# A nanobody against an AraC family regulator

The target was an AraC family transcriptional regulator from Balneola sp., possibly a single domain of it.

Target sequence: MHKIENAVDILGEHITRVTTVAEWAELMGYSSADYFSKKVKTHYGCSPKEIYIQQKIKKIKECLRTSPDDIYYCIARELGFANDTALYKFVNRHTGMCIGSLKRESEKGV

Starting nanobody, numbered sequentially along the chain: DVQLVESGGGLVQPGGSLRLSCAASESIFSFYILAWYRQGPGEQRELVAVISSGGNTHYADSVKGRFTISRDNAKNMVYLLMSNLRPEDTAVYYCNRLGLDPWGQGTQVTVSS

The predicted pose of the binder on its target:
């Protein structure tokens, strides 16, 4: 069982495959997703979903920055989205940006 | 990725106050979870304060009531207001997106009489 302070790092290492809080809890060695969620909230002060969204957007930005072209379908598949439309909707919902704008933002921090 | 640069550290006497600042190299989005960590000599980094995507704040027990985290997304800034400082608050303080790489160089806070 991993320490709760490592939860965010462990999620980041598996972000392409983890899609539920239960899967994240299992990686951490917890048998109960509800108990795990409470531990996350007590330690970090925010919900597992909030953390998941931040990690997913970080990974999306990384993939966008390193991609040579507009290969959004490939990025969507690698990150567990059904298609590029699902990726576009996720990005817009959680950042308020279109994917092209997010790609430009990802390139500023290099 | 966003670069976060800490400043505002220094030497203060016990009971003193200090405001740490953190400048982001790009836009701070509302979904960012922003945090201050600290690391004392020979110790692991520890989480000190969090401001969530919804604006809710959370503090380690050792600093509750004395420290205040805030964010100004329009100015790309994160702050940590530290009051009633104690020698045990001596550490390098880091601004970070909840444990994500990269880490800045941090800013030294020393509380000594």
């Amino acid at each position: 069982m991993h320490k709760i302070e490592n939860a965010v790092d462990i999620l980041g290492e598996h972000i392409t495959r983890v899609t539920t809080v239960a899967e994240w809890a299992e990686l951490m060695g917890y048998s109960s997703a509800d108990y795990f969620s409470k531990k996350v909230k007590t330690h970090y002060g925010c919900s597992p979903k909030e953390i998941y969204i931040q990690q997913k957007i970080k990974k999306i930005k990384e993939c966008l920055r390193t991609s040579p072209d507009d290969i959004y379908y490939c990025i969507a598949r690698e990150l567990g989205f059904a298609n590029d439309t699902a990726l576009y909707k996720f990005v817009n919902r959680h950042t308020g940006m279109c994917i092209g704008s997010l790609k430009r933002e990802s390139e500023k921090g290099v | 990725d966003v670069q976060l640069v800490e400043s505002g550290g220094g030497l203060v006497q016990p009971g003193g106050s200090l405001r740490l600042s953190c400048a982001a190299s790009e836009s701070i989005f509302s979904f960012y979870i922003l945090a201050w960590y600290r690391q004392g000599p020979g110790e692991q980094r520890e989480l000190v304060a969090v401001i969530s995507s919804g604006g809710n704040t959370h503090y380690a027990d050792s600093v509750k009531g004395r420290f205040t985290i805030s964010r100004d997304n329009a100015k790309n800034m994160v702050y940590l207001l530290m009051s009633n400082l104690r020698p045990e608050d001596t550490a390098v303080y880091y601004c970070n997106r909840l444990g994500l790489d990269p880490w800045g160089q941090g800013t030294q806070v020393t509380v000594s009489s």

All structures here were computed, and every binding outcome is a prediction drawn from those models, not a measurement.

## CDR3 and its partners in CDR1 and CDR2

We began with S53G/G99D, which greatly increased predicted affinity and became the template, the design to build on and compare against. In CDR2, the glycine gave up the serine's hydrogen bonds to target E50. In CDR3, the aspartate settled against target V8, but also near the like-charged D9. Binder F31 and R97 gained contacts with target Q54, while binder Y32 lost its hydrogen bond to target K61. These mixed changes did not readily explain the gain.

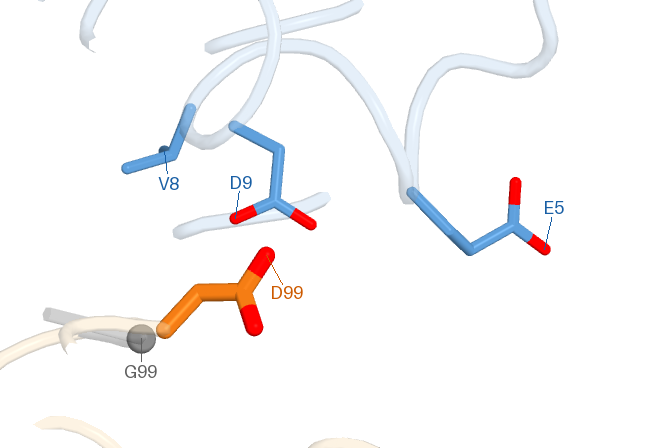
G99D beside target E5, V8 and D9, with the old side chain gray, the new one orange and target residues blue. In every panel, a dashed line is a polar contact in that particular model; the text goes by what most predictions agree on, which may be fewer bonds.

Step 2, I33M/L100I, was strongly disfavored by the calculation. In the template, I33 of CDR1 rested against target C46, E50 and I51 and made a backbone hydrogen bond to Q54, while binder L100 leaned on target K58. The variant could not be placed reliably, so we had no new contacts to read.

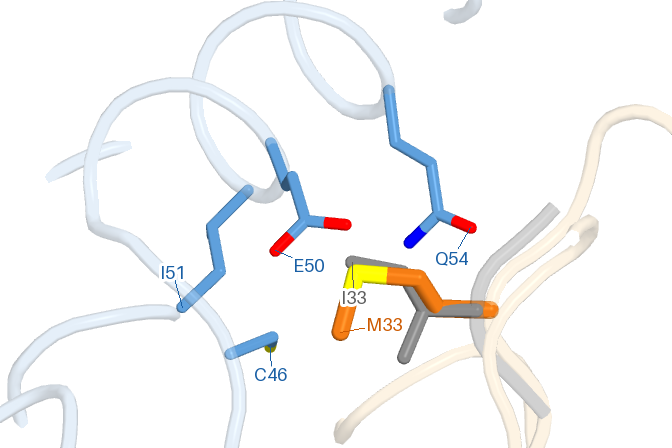
I33M near target C46, E50, I51 and Q54, with the variant overlaid on the earlier pose.

At the same positions, I33L/L100F was predicted to diminish binding sharply, and its placement was also uncertain. Both pairs kept the side chains hydrophobic, which suggested that shape mattered at one or both sites.

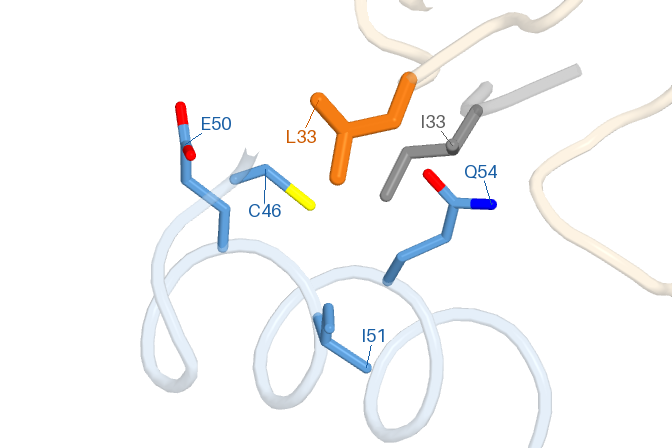
I33L with target C46, E50, I51 and Q54.

Step 4, L100S alone, increased predicted affinity and gave us a new template. The serine only grazed target K58, where the leucine had packed. Binder Y32 regained its hydrogen bond to target K61 and binder S27 formed one to target E105, although binder R97 lost its backbone bond to target Q54 and approached the like-charged K58. A small polar residue may have suited these polar surroundings better.

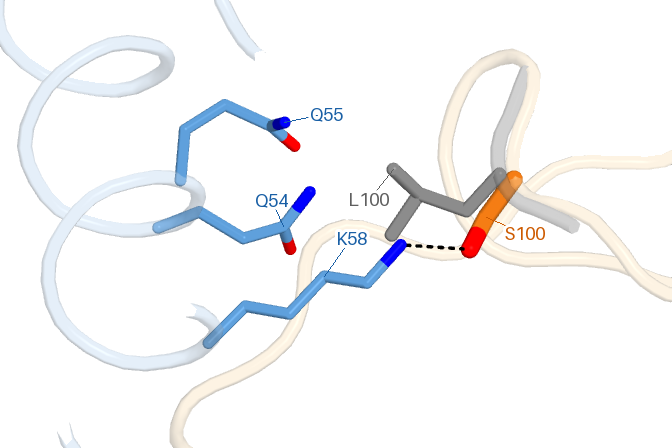
L100S beside target Q54, Q55 and K58.

V50E/L98R, in step 5, was predicted to destabilize the complex severely. Binder L98 had nestled among target V8, Y44 and I51, and V50 of CDR2 had lightly brushed target Y44. No dependable model emerged, but placing charges at this hydrophobic patch was plausibly costly.

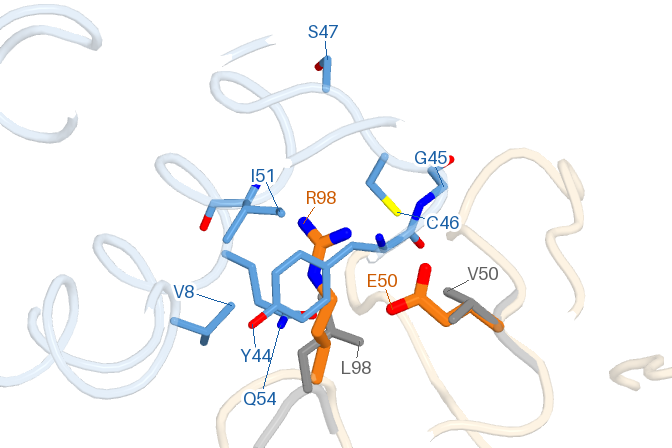
L98R and V50E overlaid on the earlier pose, with target V8, Y44, G45, C46, S47, I51 and Q54.

With R97L/L98F in step 6, predicted affinity decreased steeply. The leucine traded the arginine's contact with target K58 for a backbone hydrogen bond to Q54, and the phenylalanine kept the hydrophobic patch while reaching target C46. However, binder D99 lost a hydrogen bond it had been making to target Y44, and framework L47 left target H43. The ring may have displaced its neighbors, though either mutation could have been responsible.

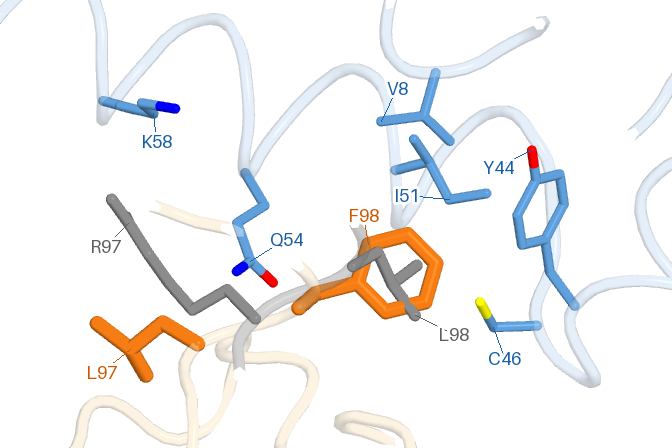
L98F and R97L among target V8, Y44, C46, I51, Q54 and K58.

The calculation strongly disfavored step 7, D99H. The histidine stayed against target V8 and hydrogen-bonded to D9 and the backbone of E5, but gave up the aspartate's bond to Y44. Binder R97 also came away from target K58. Removing a like-charge pairing looked attractive, yet the aspartate's compact shape or its bond to the tyrosine apparently mattered more.

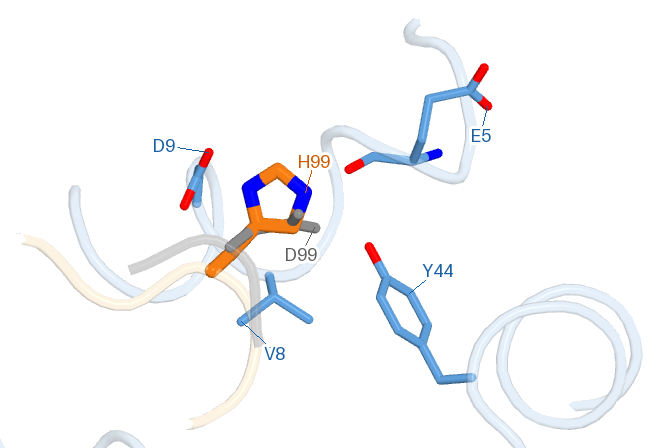
D99H with target E5, V8, D9 and Y44.

## The CDR1 flank and the patch around target Y44

Step 8, S27M/H58T, was predicted to diminish binding. In CDR1, the methionine lay against target M97 and E105 and still hydrogen-bonded to E105, through the backbone. In CDR2, H58 had bonded to the backbone of target T42 and H43 and covered Y44 and G45, whereas threonine kept only G45. Its shorter reach was a plausible cause.

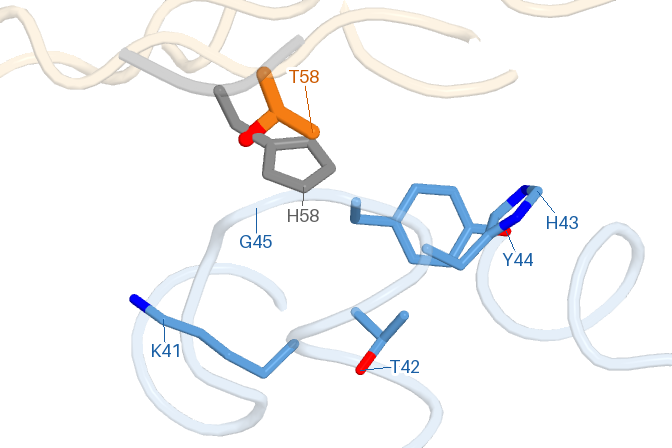
H58T beside target K41, T42, H43, Y44 and G45.

Predicted affinity decreased with E26Q/R97K in step 9. The glutamine reduced a salt bridge with target K61 to a hydrogen bond, while adding bonds to the backbone of E105, S106 and K108. The lysine made a backbone bond to target Q54 in place of the arginine's contact with K58. Binder D99 switched from target Y44 to a salt bridge with K58, and binder L98 slipped off target I51. The new polar contacts seemingly did not cover the losses.

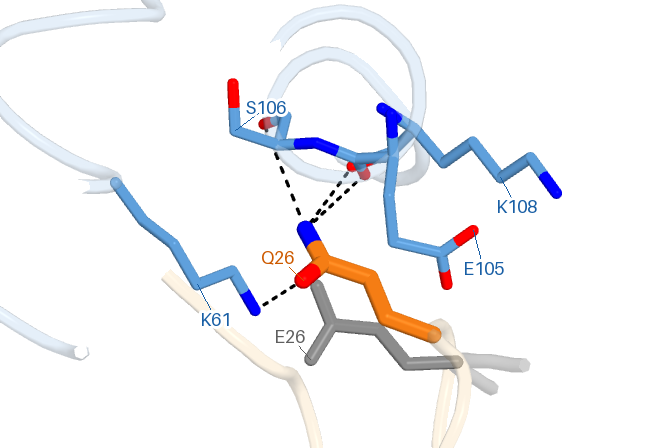
E26Q with target K61, E105, S106 and K108.

Step 10, I28T/L98D, was predicted to destabilize the complex greatly and yielded no trustworthy placement. Binder I28 had touched target M97, and binder L98 had occupied the patch of target V8, Y44 and I51. Both mutations made a hydrophobic contact residue polar, and burying an aspartate would be especially expensive.

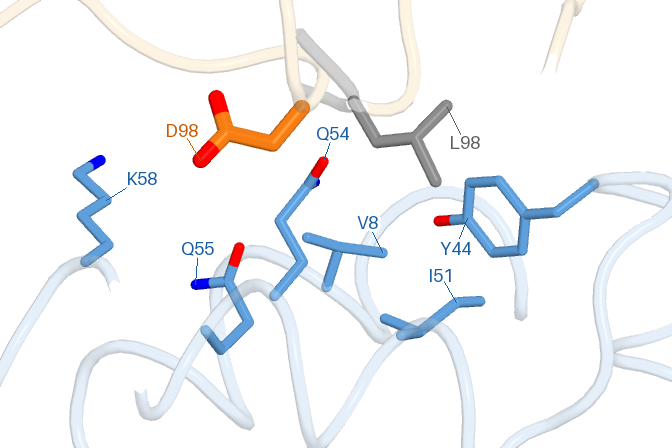
L98D overlaid on the earlier pose, with target V8, Y44, I51, Q54, Q55 and K58.

Y32V/D101F, in step 11, brought a large decrease in predicted affinity. Valine had no hydroxyl to preserve the tyrosine's hydrogen bond to target K61 and merely grazed Q54. The phenylalanine in CDR3 found little to rest on, only skimming target D9 and K58. Once more, binder D99 exchanged its bond to target Y44 for a salt bridge with K58.

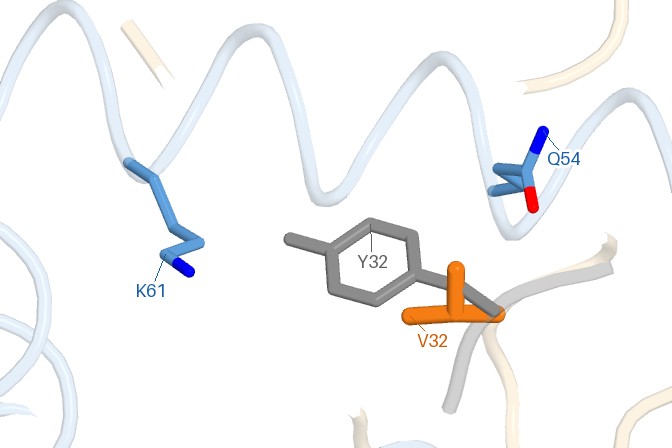
Y32V near target Q54 and K61.

Step 12, F29M/F31A, was predicted to boost binding, and we carried it forward as the template. Binder F29 had held no consistent contact in the previous template, whereas methionine fitted among target K61, T95, M97, L102 and E105. Binder F31 had lain against target H94 and T95, and alanine made only glancing contacts. In CDR3, R97 moved off target K58 and regained its backbone bond to Q54, while S100 bonded to target Q54 and Q55. A flexible side chain and less bulk together may have let the loops seat better.

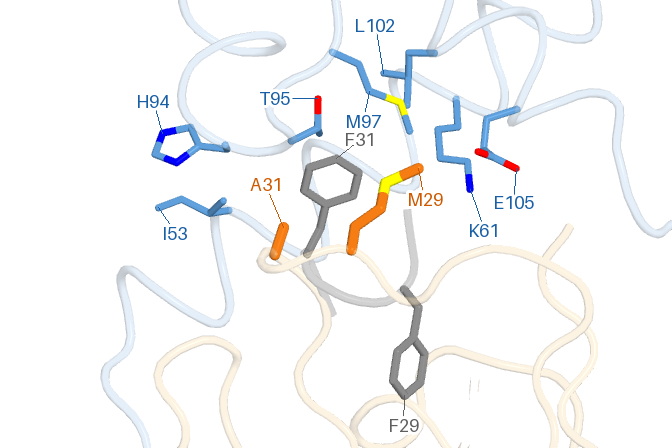
F29M and F31A with target I53, K61, H94, T95, M97, L102 and E105, the old binder overlaid on the new pose.

L98V, in step 13, decreased predicted affinity. The shorter valine kept target Y44 and gained a backbone bond to Q54, but no longer reached I51. Binder H58 lost its hold on target T42 and Y44, and binder R97 lost its bond to target Q54. This single mutation suggested that leucine's length helped span the patch.

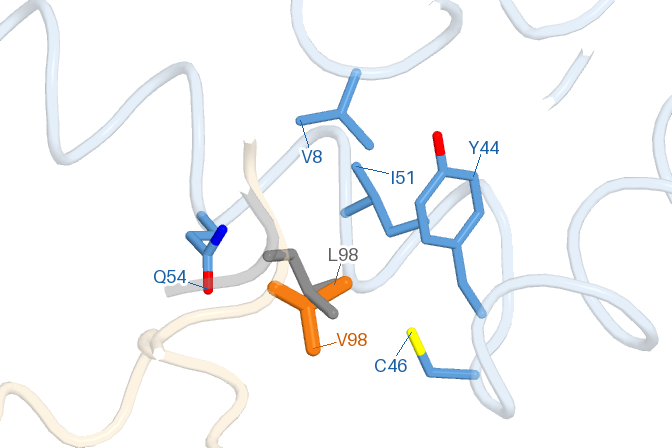
L98V with target V8, Y44, C46, I51 and Q54.

## CDR2 and the neighboring CDR1 contacts

The calculation disfavored step 14, S52R/G53S. Binder S52 had only brushed target E50. The arginine formed a salt bridge with it and touched target C46, but also approached the positive K41, while the restored serine contributed little contact. Farther away, binder M29 lost target K61 and E105, and binder S100 lost its bond to target Q54. The salt bridge may have come at the price of the fit elsewhere.

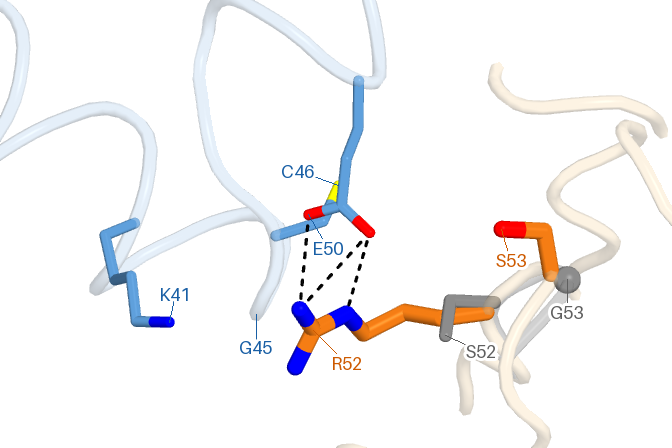
S52R and G53S near target K41, G45, C46 and E50.

In step 15, S27Y/L98F was predicted to diminish binding drastically. Binder S27 had been in slight contact with target E105, and binder L98 had bridged target Y44 and I51. The model was too uncertain to show where the rings went. Phenylalanine at 98 had now appeared in two strongly disfavored pairs, which made it suspect without isolating it.

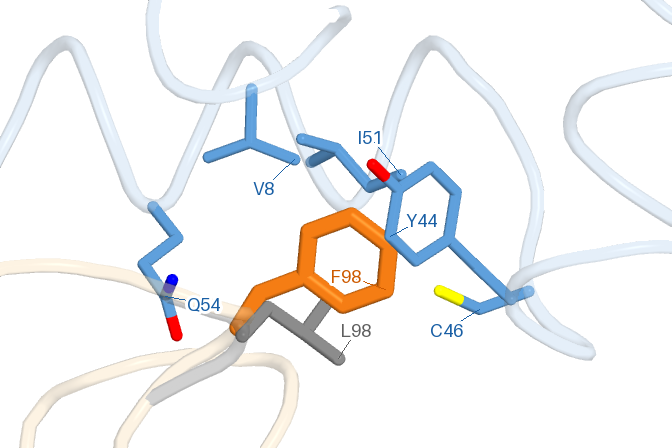
L98F overlaid on the earlier pose, with target V8, Y44, C46, I51 and Q54.

Step 16, G53S alone, left predicted affinity essentially unchanged, so the template kept its glycine. That glycine had no lasting contact, whereas the serine and its neighbor S52 both hydrogen-bonded to target E50. Such bonds may simply replace bonds to water. The result pointed to S52R as the liability in step 14 and, less directly because the template had changed, to G99D as the source of the gain in step 1.

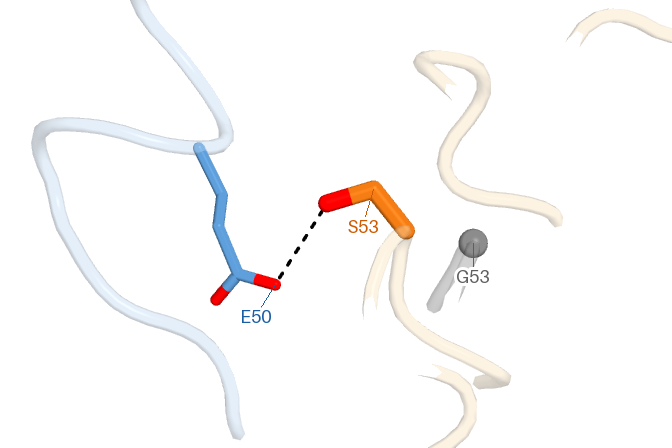
G53S beside target E50.

A31L/H58L, in step 17, was predicted to destabilize the complex substantially. Leucine at 31 pressed against target Q54, I57 and T95, where alanine had hardly made contact, but binder M29 came away from target K61, M97 and L102. Leucine at 58 kept only target G45, losing Y44 and the bond to the T42 backbone, much as threonine had. Either crowding in CDR1 or the missing histidine could have accounted for the result.

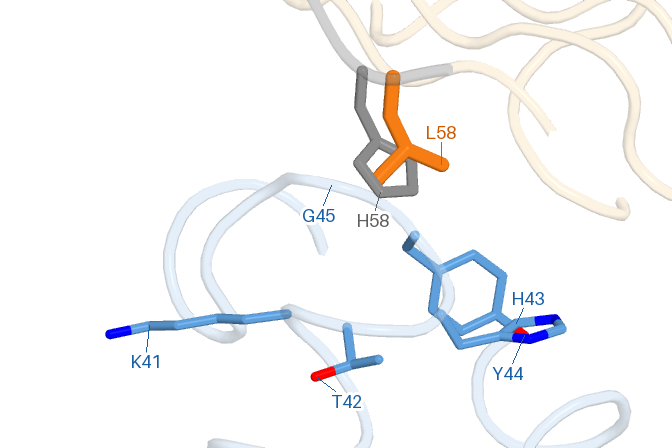
H58L with target K41, T42, H43, Y44 and G45.

## CDR3 against target Q54, Q55 and K58

Predicted affinity decreased sharply with S100Y in step 18. The template's serine hydrogen-bonded to target Q54 and Q55 and made a backbone bond to K58. Tyrosine replaced these with packing against Q54 and K58, while binder R97 lost its bond to target Q54 and drew near the like-charged K61. The ring was probably too large for this polar niche.

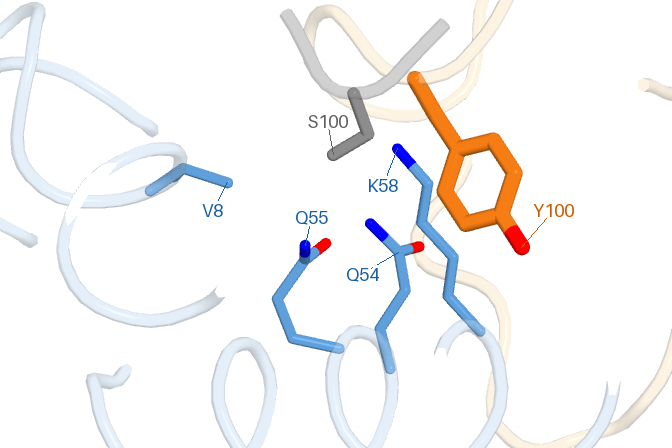
S100Y with target V8, Q54, Q55 and K58.

Step 19, S100P, was also heavily disfavored by the calculation. Proline lacks both a hydroxyl and a backbone NH, and it kept none of the serine's contacts. Binder R97 again lost its bond to target Q54, and framework L47 left target Y44. Small size alone was apparently not enough, and proline may also have distorted the loop.

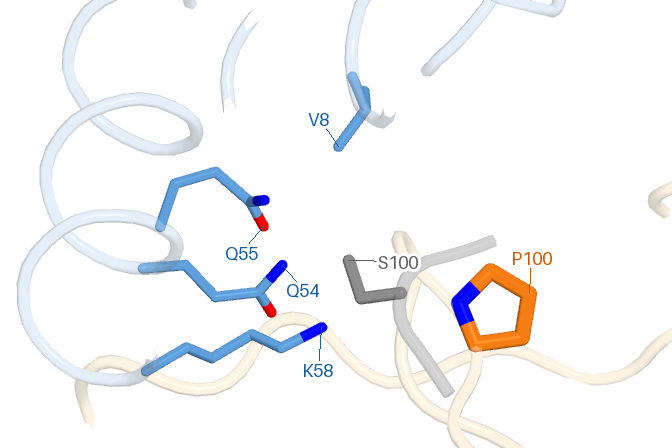
S100P with target V8, Q54, Q55 and K58.

## The interface as a whole

The best design was the template from step 12, F29M/F31A/S53G/G99D/L100S. Its interface was modeled with confidence, and its predicted affinity was far above that of the starting nanobody.

Final sequence: DVQLVESGGGLVQPGGSLRLSCAASESIMSAYILAWYRQGPGEQRELVAVISGGGNTHYADSVKGRFTISRDNAKNMVYLLMSNLRPEDTAVYYCNRLDSDPWGQGTQVTVSS

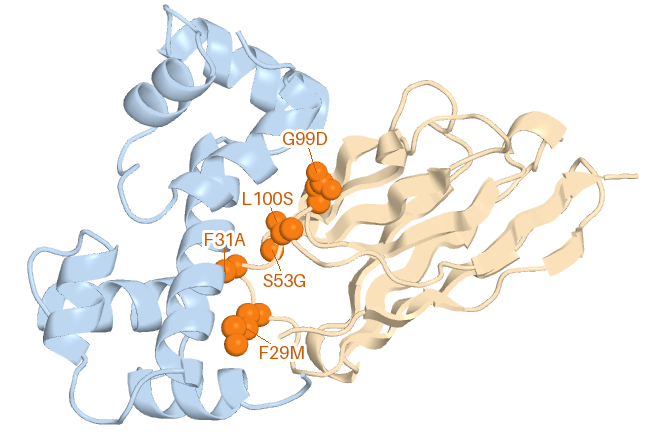
The final complex, with the target pale blue, the binder pale orange and side chains that differ from the start as orange spheres.

Around target Y44 and I51, the predictions favored an uncharged, closely fitted surface. Leucine at binder 98 spanned both residues, supported by binder I33 and L47, while binder H58 combined packing with a hydrogen bond to the target backbone. Valine at 98 was disfavored, as was every pair that put a charge or a ring there or replaced I33 or H58.

Elsewhere in CDR3, they favored aspartate at 99 despite the nearby target D9, and a small hydrogen-bonding serine at 100, facing target Q54, Q55 and K58. Histidine at 99 and tyrosine or proline at 100 were substitutions to avoid.

In CDR1, they favored flexible methionine at 29, against target T95, M97 and L102, together with a small alanine at 31. Binder E26 and Y32 supplied a negative charge and a hydroxyl for target K61, though each was changed only as part of a pair. Extra polar bonds to target E50 brought no predicted benefit. Overall, the calculation favored side chains that fitted their own sites while leaving these other contacts in place.